# An antibody Fv against an archaeal zinc finger protein

A surface that mixes hydrophobic and charged groups poses a double problem: a binder must shield the first from water without leaving the second buried and unpaired. This site on a GRF-type zinc finger domain-containing protein from Thermoprotei presented such a mixture, spread over helices and loops.

Target sequence: MSLTPDEREPDKEDGKRRWVIKMIKSAKSQHKLCPYYDKKTQICFLMVTMNNQQGKCDREGRFDGCPMFTNFLERVYDDYTAKKKVLPNSFQDIVWGITSI

Starting Fv: VH: QVQLVQSGAEVKKPGASVKVSCKAFGYTFTNVAIHWVRQAPGQGLEWVGWINPKSGNTKYAQKFQGRVTMTRDTSISTAYMELSRLRSDDTAVYYCARYLGPGIMKAFIVWGQGTMVTVSS VL: DIQMTQSPSSVSASVGDRVTIACRASQDIDDELNWYQQRPGKAPQLLIYAADLLQSGVPSRFSGSGSGTDFTLTINSLQPEDFATYYCQQYKSYPLTFGGGTKLEIK

The two are predicted to dock like this:
């Protein structure tokens, strides 16, 4: 049974965005600067892992509003969803993959 | 820029020891382990072990237990692997690598250039 | 220890061909398997993580599949730059172990 054309499921299109916002808030509570930013060299580690390229952060480690950080979180969402895994509730669970060895 | 740089090639006699260094550049260190993987000429990859740079804790493959020691000097962002009582079958390229990546990625994403260790009489 | 068996050990193929490489684990590793490409004289490079997730910058002609014990790396429309040795690697448990490798030669 389909919904009428004008009825939308509230927040379905926003589920990814809501999760990303939650992760940004979680990351800000745990980190003053982007954890993928190297202060000495200004290198962005996400450019290595996300783009297979070397590159510098142009935001001095500010990660709210950063397109690279947002794209990373969207990739994590997509990876978890593709694997049918339960999405994490805390950025600590995804900052360096599984952080315990 | 984002790289692991290893010490140069070594030629050793059987019974000697070798110590290979691995200096990290461009990474903010937040407790990501440094692994060591070796590759004999013309052969596959073999995991040797890891070190946690923050704590100094290590884990070694059983095959190397008792002959390998991994250490680090955090003041110069450098990890070390020492292999003692060398045999001719220890001849290999030794790589250091960072294992964990962000998110779900658990893989070797950054590798050193490799250090050739040749053990011959 | 979990043993990883790759087959074939080498394969010759032409540009444009579809190539498949198999990797079998001695016990169930779920999807905890990576694929690496190694060019001669270079360190390995990550291609695929978690059995089927493509690393950034890797061409879409590469794909991975499988779970449990049987895994496949597929290269569609083989290119000259794909001449390399390919390794699978499990991370279900320590010690981390690699397959024996598959050398891909271009005819």
């Amino acid at each position: 049974m389909s919904l009428t054309p004008d009825e939308r499921e509230p927040d379905k299109e926003d589920g990814k965005r809501r999760w990303v916002i939650k992760m940004i808030k979680s990351a800000k509570s745990q980190h003053k600067l982007c954890p993928y930013y190297d202060k000495k060299t200004q290198i962005c580690f996400l450019m290595v892992t996300m783009n297979n390229q070397q590159g510098k952060c142009d935001r001095e480690g500010r990660f709210d509003g950063c397109p690279m950080f947002t794209n990373f979180l969207e990739r994590v969402y997509d990876d978890y969803t593709a694997k049918k895994k339960v999405l994490p509730n805390s950025f600590q669970d995804i900052v360096w993959g599984i952080t315990s060895i | 820029q984002v790289q692991l740089v290893q010490s140069g090639a070594e030629v050793k006699k059987p019974g000697a020891s070798v110590k290979v260094s691995c200096k990290a550049f461009g990474y903010t260190f937040t407790n990501v382990a440094i692994h060591w993987v070796r590759q004999a000429p013309g052969q596959g990859l073999e995991w040797v072990g890891w070190i946690n740079p923050k704590s100094g804790n290590t884990k070694y493959a059983q095959k190397f237990q008792g002959r390998v020691t991994m250490t680090r000097d955090t003041s110069i962002s450098t990890a070390y692997m020492e292999l003692s009582r060398l045999r001719s079958d220890d001849t290999a390229v030794y790589y250091c690598a960072r294992y964990l990546g962000p998110g779900i990625m658990k893989a070797f994403i950054v590798w050193g250039q490799g250090t050739m260790v040749t053990v011959s009489s | 220890d979990i043993q990883m068996t790759q087959s074939p050990s080498s394969v010759s193929a032409s540009v444009g061909d579809r190539v498949t490489i198999a990797c079998r684990a001695s016990q169930d590793i779920d999807d905890e398997l990576n694929w690496y490409q190694q060019r001669p004289g270079k360190a390995p490079q990550l291609l695929i993580y978690a059995a089927d997730l493509l690393q950034s910058g890797v061409p879409s002609r590469f794909s991975g599949s499988g779970s449990g014990t049987d895994f496949t790396l597929t290269i569609n429309s083989l290119q000259p730059e794909d001449f390399a040795t390919y390794y699978c690697q499990q991370y279900k448990s320590y010690p981390l172990t690699f397959g024996g490798g598959t050398k891909l030669e271009i005819k």

Numbering runs sequentially along each chain rather than by an antibody convention. All structures and binding outcomes were computed, not measured.

## 1. Heavy-chain 26–28 and light-chain 52

The first variant combined heavy-chain Gly26→His + Tyr27→Gln + Thr28→Lys with light-chain Asp52→Gln. Thr28 had hydrogen-bonded to target Asp38, its two neighbours had only grazed the target, and Asp52 had formed a salt bridge with target Lys83.

The mutations were predicted to render the binder less potent. His26 packed against target Ile43, while Lys28 and Gln52 still touched their old partners without the polar bonds. Losing those bonds probably outweighed the new packing.

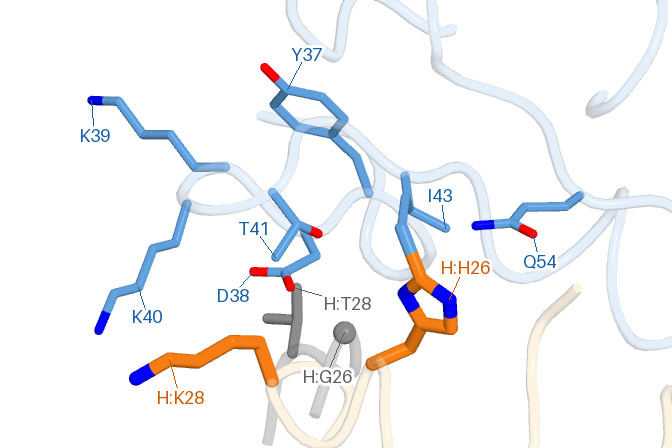
Heavy-chain Thr28→Lys + Gly26→His, with old side chains gray and new ones orange, near target Asp38 and Ile43 in blue. Each close-up shows one of several predicted models, with close polar atoms joined by dashes; the discussion ignores those that don't recur across predictions.

## 2. Heavy-chain 26 and 27, light-chain 49 and 52

Heavy-chain Gly26→Arg + Tyr27→His, at the interface edge, accompanied light-chain Tyr49→Phe + Asp52→Ile. Tyr49 had hydrogen-bonded to target Asp79, and Asp52 had paired with target Lys83.

Against the running best, the predicted outcome was a large loss. No reliable binding geometry emerged, leaving the new contacts unknown. Removing both a bonded hydroxyl and a paired carboxylate plausibly contributed.

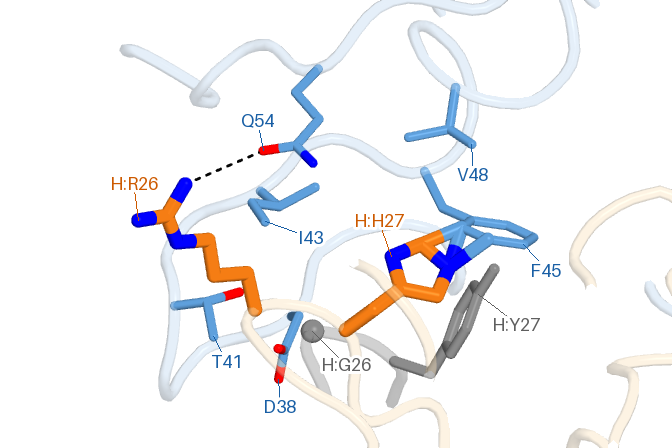
Heavy-chain Tyr27→His + Gly26→Arg near target Asp38, Ile43 and Phe45.

## 3. Heavy-chain 100 and light-chain 49

Heavy-chain Leu100→Tyr + light-chain Tyr49→Arg replaced residues resting against target Trp96 and Asp79, respectively.

Modelled affinity stood below that of the running best, and the complex was poorly defined. Arginine can pair with aspartate, but may have substituted poorly for the packing of an aromatic ring.

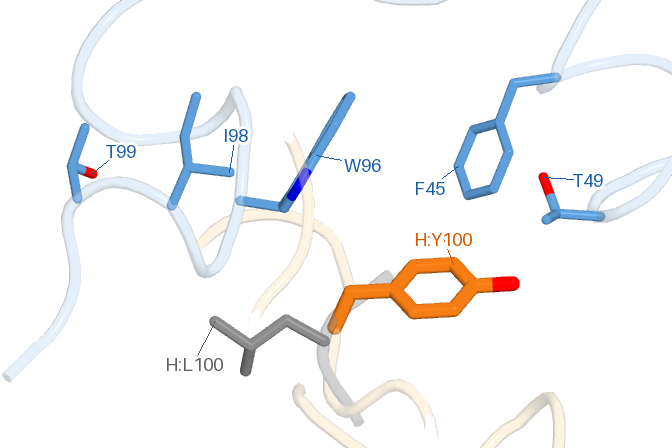
Heavy-chain Leu100→Tyr near target Phe45, Thr49 and Trp96.

## 4. Heavy-chain 30, 32, 100 and 109

This variant carried heavy-chain Thr30→Arg + Val32→Ile + Leu100→Val + Ile109→Gly. Val32 and Leu100 had both contacted target Trp96, Ile109 had brushed target Thr49, and Thr30 had lacked a steady partner.

The computed binding call was a large loss. With no dependable structure, disturbed packing around target Trp96 was only a possible explanation.

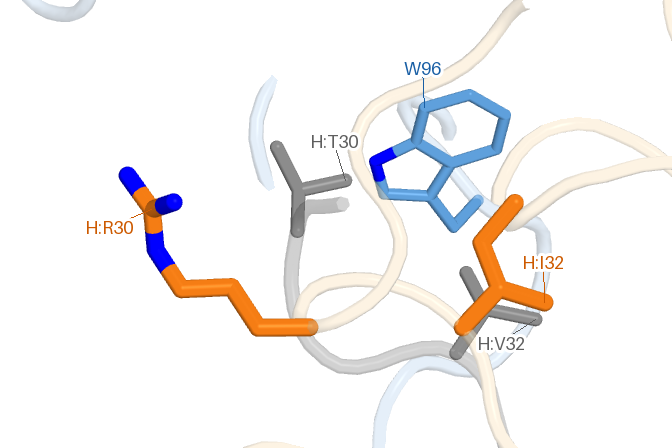
Heavy-chain Val32→Ile + Thr30→Arg, overlaid on the earlier pose, with target Trp96.

## 5. Heavy-chain 32, 106 and 109, light-chain 91

Heavy-chain Val32→Asn + Lys106→Tyr + Ile109→Ala joined light-chain Tyr91→Ser. Of the old residues, only Val32 had made a substantial contact, with target Trp96.

The mutations were predicted to render the binder far less potent, and its placement was uncertain. A polar amide may have suited the indole ring less well than valine had.

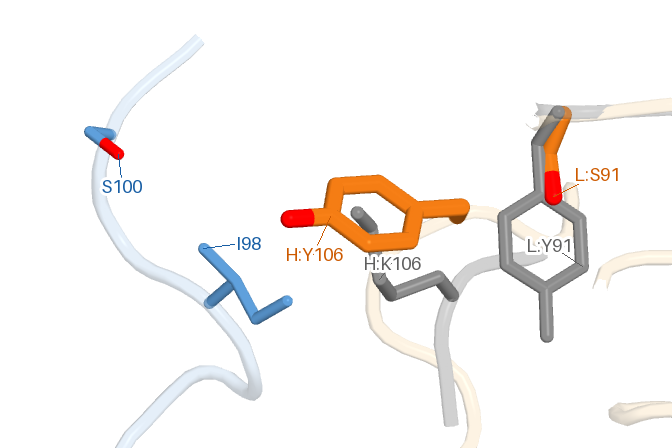
Heavy-chain Lys106→Tyr + light-chain Tyr91→Ser, overlaid on the earlier pose, with target Ile98 and Ser100.

## 6. Heavy-chain 32, 102, 103 and 109

Heavy-chain Val32→Ile + Pro102→Thr + Gly103→Ala + Ile109→Ala reached the centre of the CDR-H3 loop. Pro102 had lain against target Tyr36, Thr49 and Phe72, and Gly103 had shared a backbone hydrogen bond with target Ile94.

Relative to the running best, the modelled outcome was a large loss. No trustworthy contacts were available to explain it, although replacing adjacent proline and glycine residues could have altered the loop's shape.

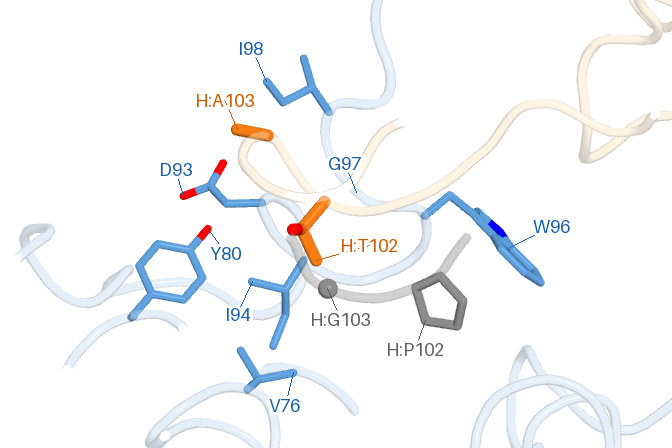
Heavy-chain Pro102→Thr + Gly103→Ala, overlaid on the earlier pose, with target Ile94 and Trp96.

## 7. Heavy-chain 101 and 106

Heavy-chain Gly101→Pro + Lys106→Arg changed a glycine that skimmed target Trp96 and a lysine without lasting contact.

Predicted affinity stood far below that of the running best, with no well-defined complex. Proline restricts backbone angles, perhaps unfavourably within this particular loop sequence.

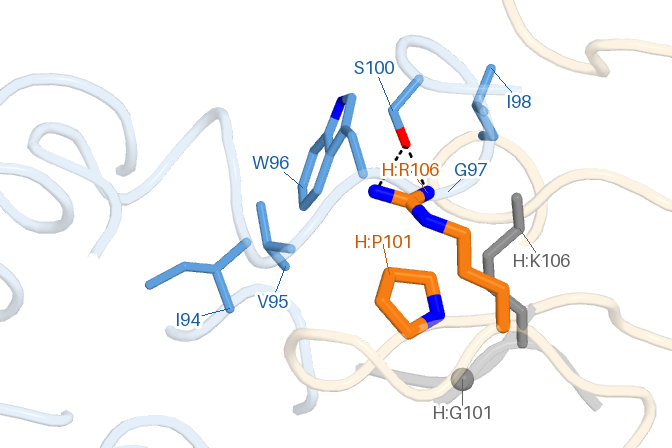
Heavy-chain Gly101→Pro + Lys106→Arg near target Trp96, Gly97 and Ile98.

## 8. Light-chain 52 and 94

Light-chain Asp52→Ser + Tyr94→Leu replaced a salt-bridge partner of target Lys83 and a residue marginally touching target Ile101.

The computed call was a large loss, and the geometry was unresolved. Every variant lacking Asp52 had fared worse, suggesting that its charge mattered, although it was never mutated alone.

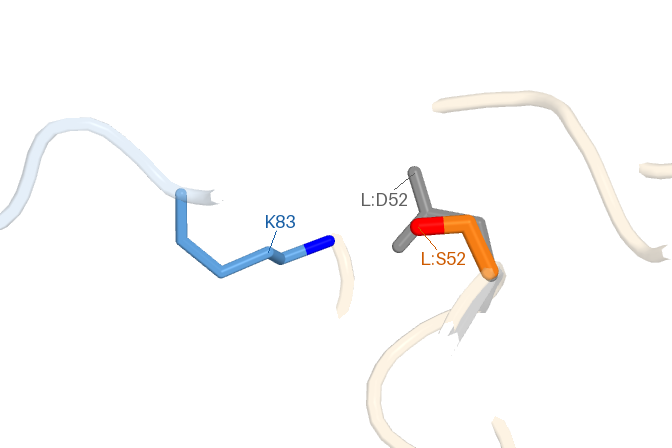
Light-chain Asp52→Ser, overlaid on the earlier pose, with target Lys83.

## 9. Heavy-chain 100, 101, 106 and 109

The mutations were heavy-chain Leu100→Gly + Gly101→Pro + Lys106→Arg + Ile109→Asp. Leu100 had packed against target Trp96, while the others had made little or no contact.

They were predicted to render the binder far less potent. No credible pose revealed why, but a carboxylate at the formerly hydrophobic position 109 may have been costly to bury.

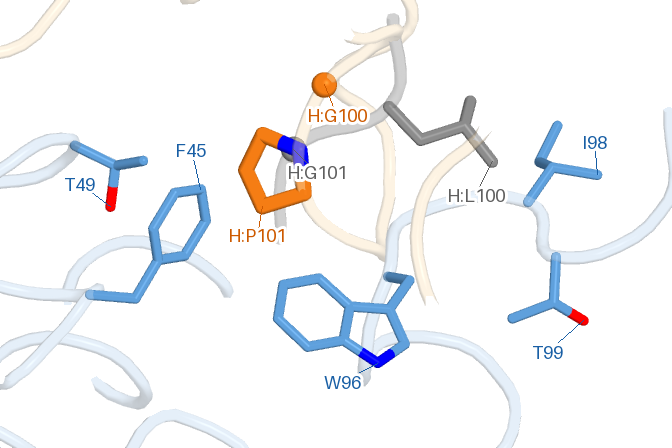
Heavy-chain Leu100→Gly + Gly101→Pro, overlaid on the earlier pose, with target Phe45, Thr49 and Trp96.

## 10. Heavy-chain 110 and light-chain 50

In heavy-chain Val110→Ile + light-chain Ala50→Asp, the valine had grazed target Val48 and the alanine's backbone had hydrogen-bonded to target Lys83.

Compared with the running best, the predicted outcome was a loss, without a reliable structure to explain it. Another acid near the lysine evidently did not guarantee a gain.

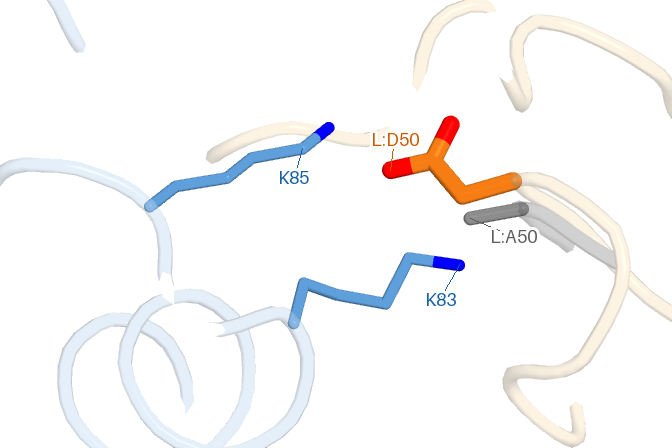
Light-chain Ala50→Asp near target Lys83 and Lys85.

## 11. Heavy-chain 109 and light-chain 31

Heavy-chain Ile109→Phe + light-chain Asp31→Trp replaced a faint contact with target Thr49 and the other salt bridge to target Lys83.

Modelled affinity stood far below that of the running best, still the starting design. The contacts were indeterminate, but the missing ion pair was a plausible cause.

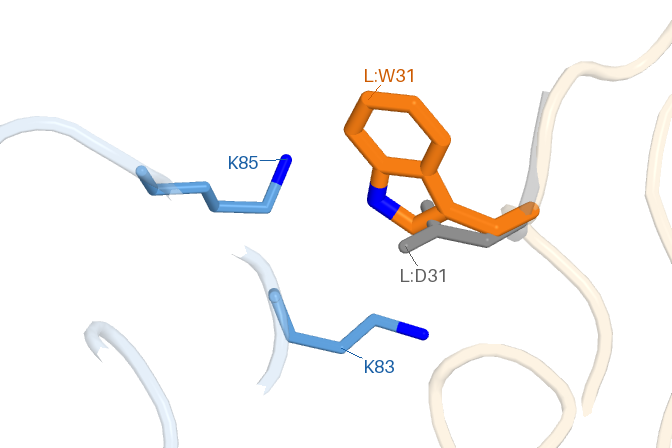
Light-chain Asp31→Trp, overlaid on the earlier pose, with target Lys83 and Lys85.

## 12. Heavy-chain 100 and light-chain 53

Heavy-chain Leu100→Lys + light-chain Leu53→Ile exchanged two leucines, the first lying against target Trp96 and the second against target Asp79 and Lys83.

The computed call was a large loss, with no settled pose. Either charge beside the indole or altered branching against the helix could have been responsible.

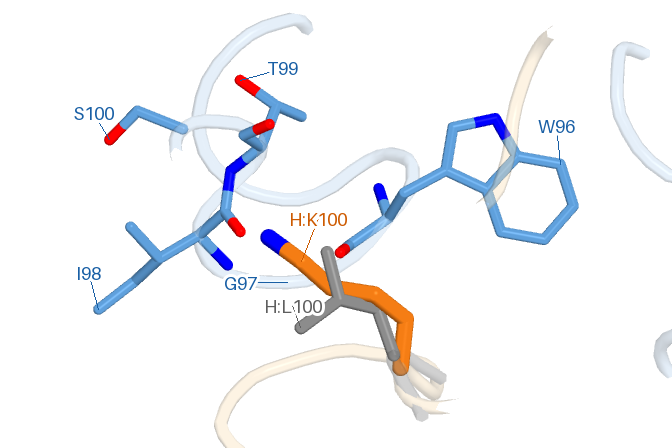
Heavy-chain Leu100→Lys, overlaid on the earlier pose, with target Trp96 and Ile98.

## 13. Heavy-chain 33 and 102

Heavy-chain Ala33→Met + Pro102→Ala changed an alanine with no steady partner and the proline touching target Tyr36, Thr49 and Phe72.

The pair was predicted to render the binder more potent, and this variant became the running best. Met33 packed against target Gly97 and Thr99 and shared a backbone hydrogen bond with Gly97. Ala102 touched target Met50 and Phe72. Nearby CDR-H1 residues gained hydrogen bonds to target Asp38 and Thr99. Closer engagement of that loop probably outweighed losses elsewhere, including heavy-chain Trp50 against target Ile101, but neither mutation could be credited alone.

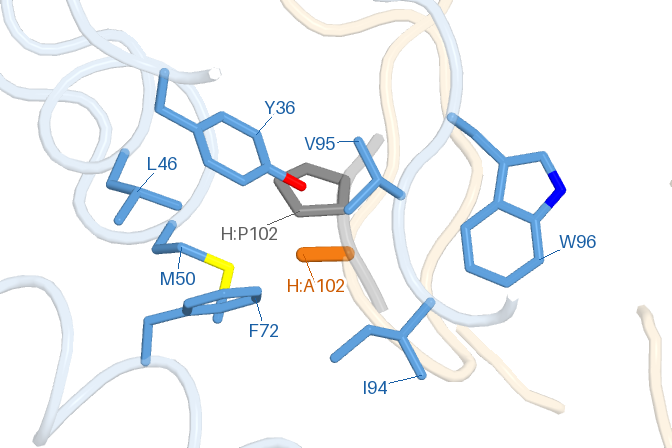
Heavy-chain Pro102→Ala near target Tyr36, Met50 and Phe72.

## 14. Heavy-chain 31 and 109

On that background came heavy-chain Asn31→Ser + Ile109→Phe. Asn31 had hydrogen-bonded to target Asp38 and Thr99, while Ile109 had scarcely reached target Val48 and Thr49.

Against the running best, the predicted outcome was a gain, and both mutations were carried forward. Ser31 kept the backbone bonds to Thr99 but released Asp38. Phe109 packed against Val48 and Thr49, suggesting that its larger ring filled space beside the target helix. Its presence in variant 11 pointed to the light-chain mutation, or the different background, as the problem there.

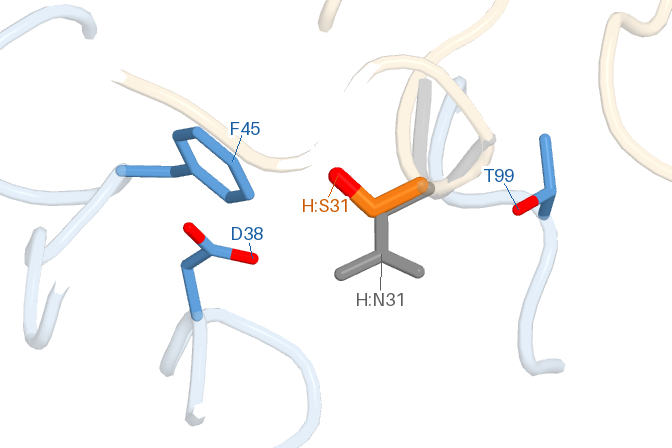
Heavy-chain Asn31→Ser near target Asp38, Phe45 and Thr99.

## 15. Heavy-chain 101 and light-chain 30

Next came heavy-chain Gly101→Pro + light-chain Asp30→Ser. In the running best, the glycine's backbone had hydrogen-bonded to target Tyr36 and Trp96, whereas the aspartate had no steady contact.

Computed affinity stood far below that of the running best. The binder shifted, Pro101 merely brushed target Val95, and heavy-chain Thr30 and Ser31 lost their bonds to target Thr99. Proline, rigid and lacking an amide hydrogen, probably could not reproduce glycine's arrangement among these neighbours.

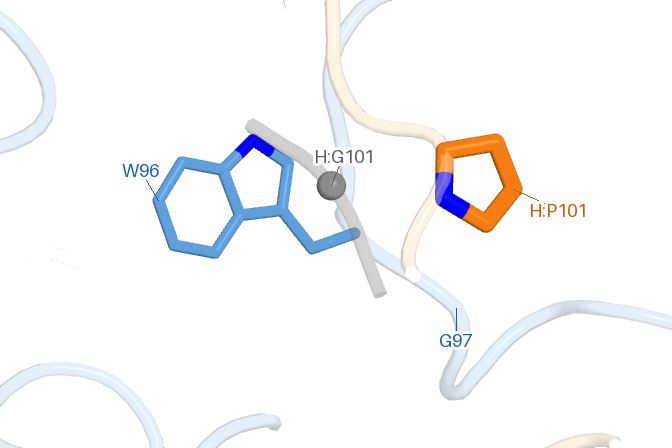
Heavy-chain Gly101→Pro near target Trp96 and Gly97.

## 16. Heavy-chain 100, 101 and 103, light-chain 30

Heavy-chain Leu100→Gly + Gly101→Pro + Gly103→Met and light-chain Asp30→Ser were applied to variant 14. Leu100 had contacted target Thr49, Gly97 and Ile98. The two glycines had made backbone bonds to target Tyr36, Ile94 and Trp96.

The predicted call was a gain, giving a new running best. In a shifted pose, Pro101 nestled among target Tyr36, Phe45, Leu46, Thr49, Met50 and Phe72, and the Gly100 backbone bonded to target Trp96. Met103 retained the backbone bond to target Ile94 while covering Ile94, Val95 and Trp96. Light-chain Ser30 made no steady contact.

Only Leu100→Gly + Gly103→Met distinguished this variant from variant 15, so that pair together reversed the outcome. Glycine may have supplied the flexibility to seat the proline, while methionine added hydrophobic surface. The same Gly-Pro sequence had not sufficed in variant 9.

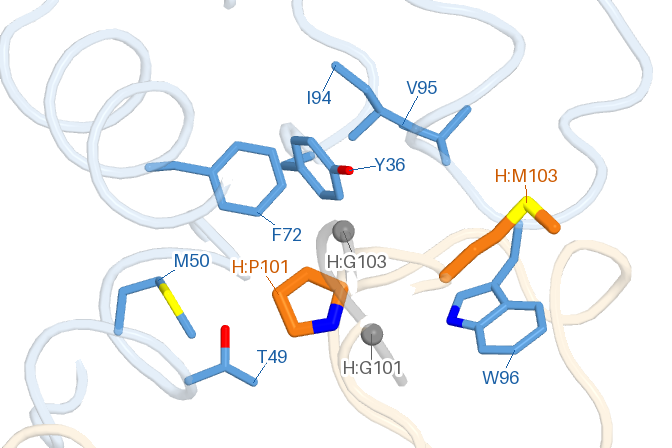
Heavy-chain Gly101→Pro + Gly103→Met near target Tyr36, Phe72, Ile94 and Trp96.

## What the target wants from a binder

Variant 16 was the overall best, with predicted binding far better than at the start. It carried heavy-chain Asn31→Ser + Ala33→Met + Leu100→Gly + Gly101→Pro + Pro102→Ala + Gly103→Met + Ile109→Phe and light-chain Asp30→Ser.

Final Fv: VH: QVQLVQSGAEVKKPGASVKVSCKAFGYTFTSVMIHWVRQAPGQGLEWVGWINPKSGNTKYAQKFQGRVTMTRDTSISTAYMELSRLRSDDTAVYYCARYGPAMIMKAFFVWGQGTMVTVSS VL: DIQMTQSPSSVSASVGDRVTIACRASQDISDELNWYQQRPGKAPQLLIYAADLLQSGVPSRFSGSGSGTDFTLTINSLQPEDFATYYCQQYKSYPLTFGGGTKLEIK

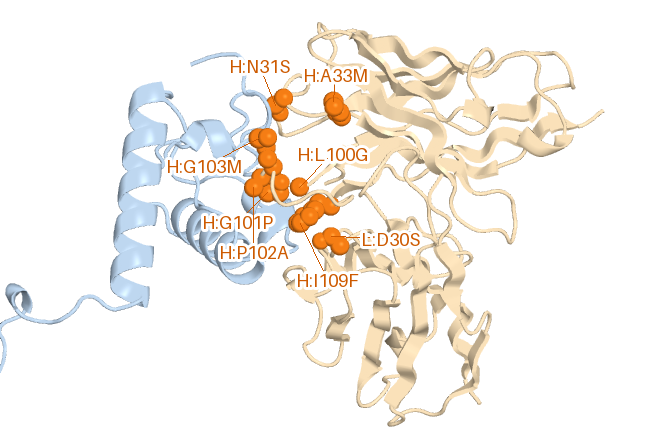
The final complex, with the target pale blue, the binder pale orange and side chains differing from the start as orange spheres.

In the heavy chain, the predictions favoured a largely hydrophobic CDR-H3 fitted to target Tyr36, Phe45, Met50, Phe72 and Trp96. That meant flexible Gly100 before Pro101, a small residue at 102, and larger nonpolar side chains at 103–105 and 109, with backbone hydrogen bonds to target Tyr36, Ile94 and Trp96.

In the light chain, they favoured keeping the polar partners: carboxylates at 31 and 52 for target Lys83, and tyrosine at 49 for target Arg75 and Asp79.

Because mutations always came in groups, the cautions remained inferences. The predictions argued against removing those light-chain partners, placing charge at heavy-chain 100 or 109, or introducing heavy-chain Pro101 without adapting its neighbours.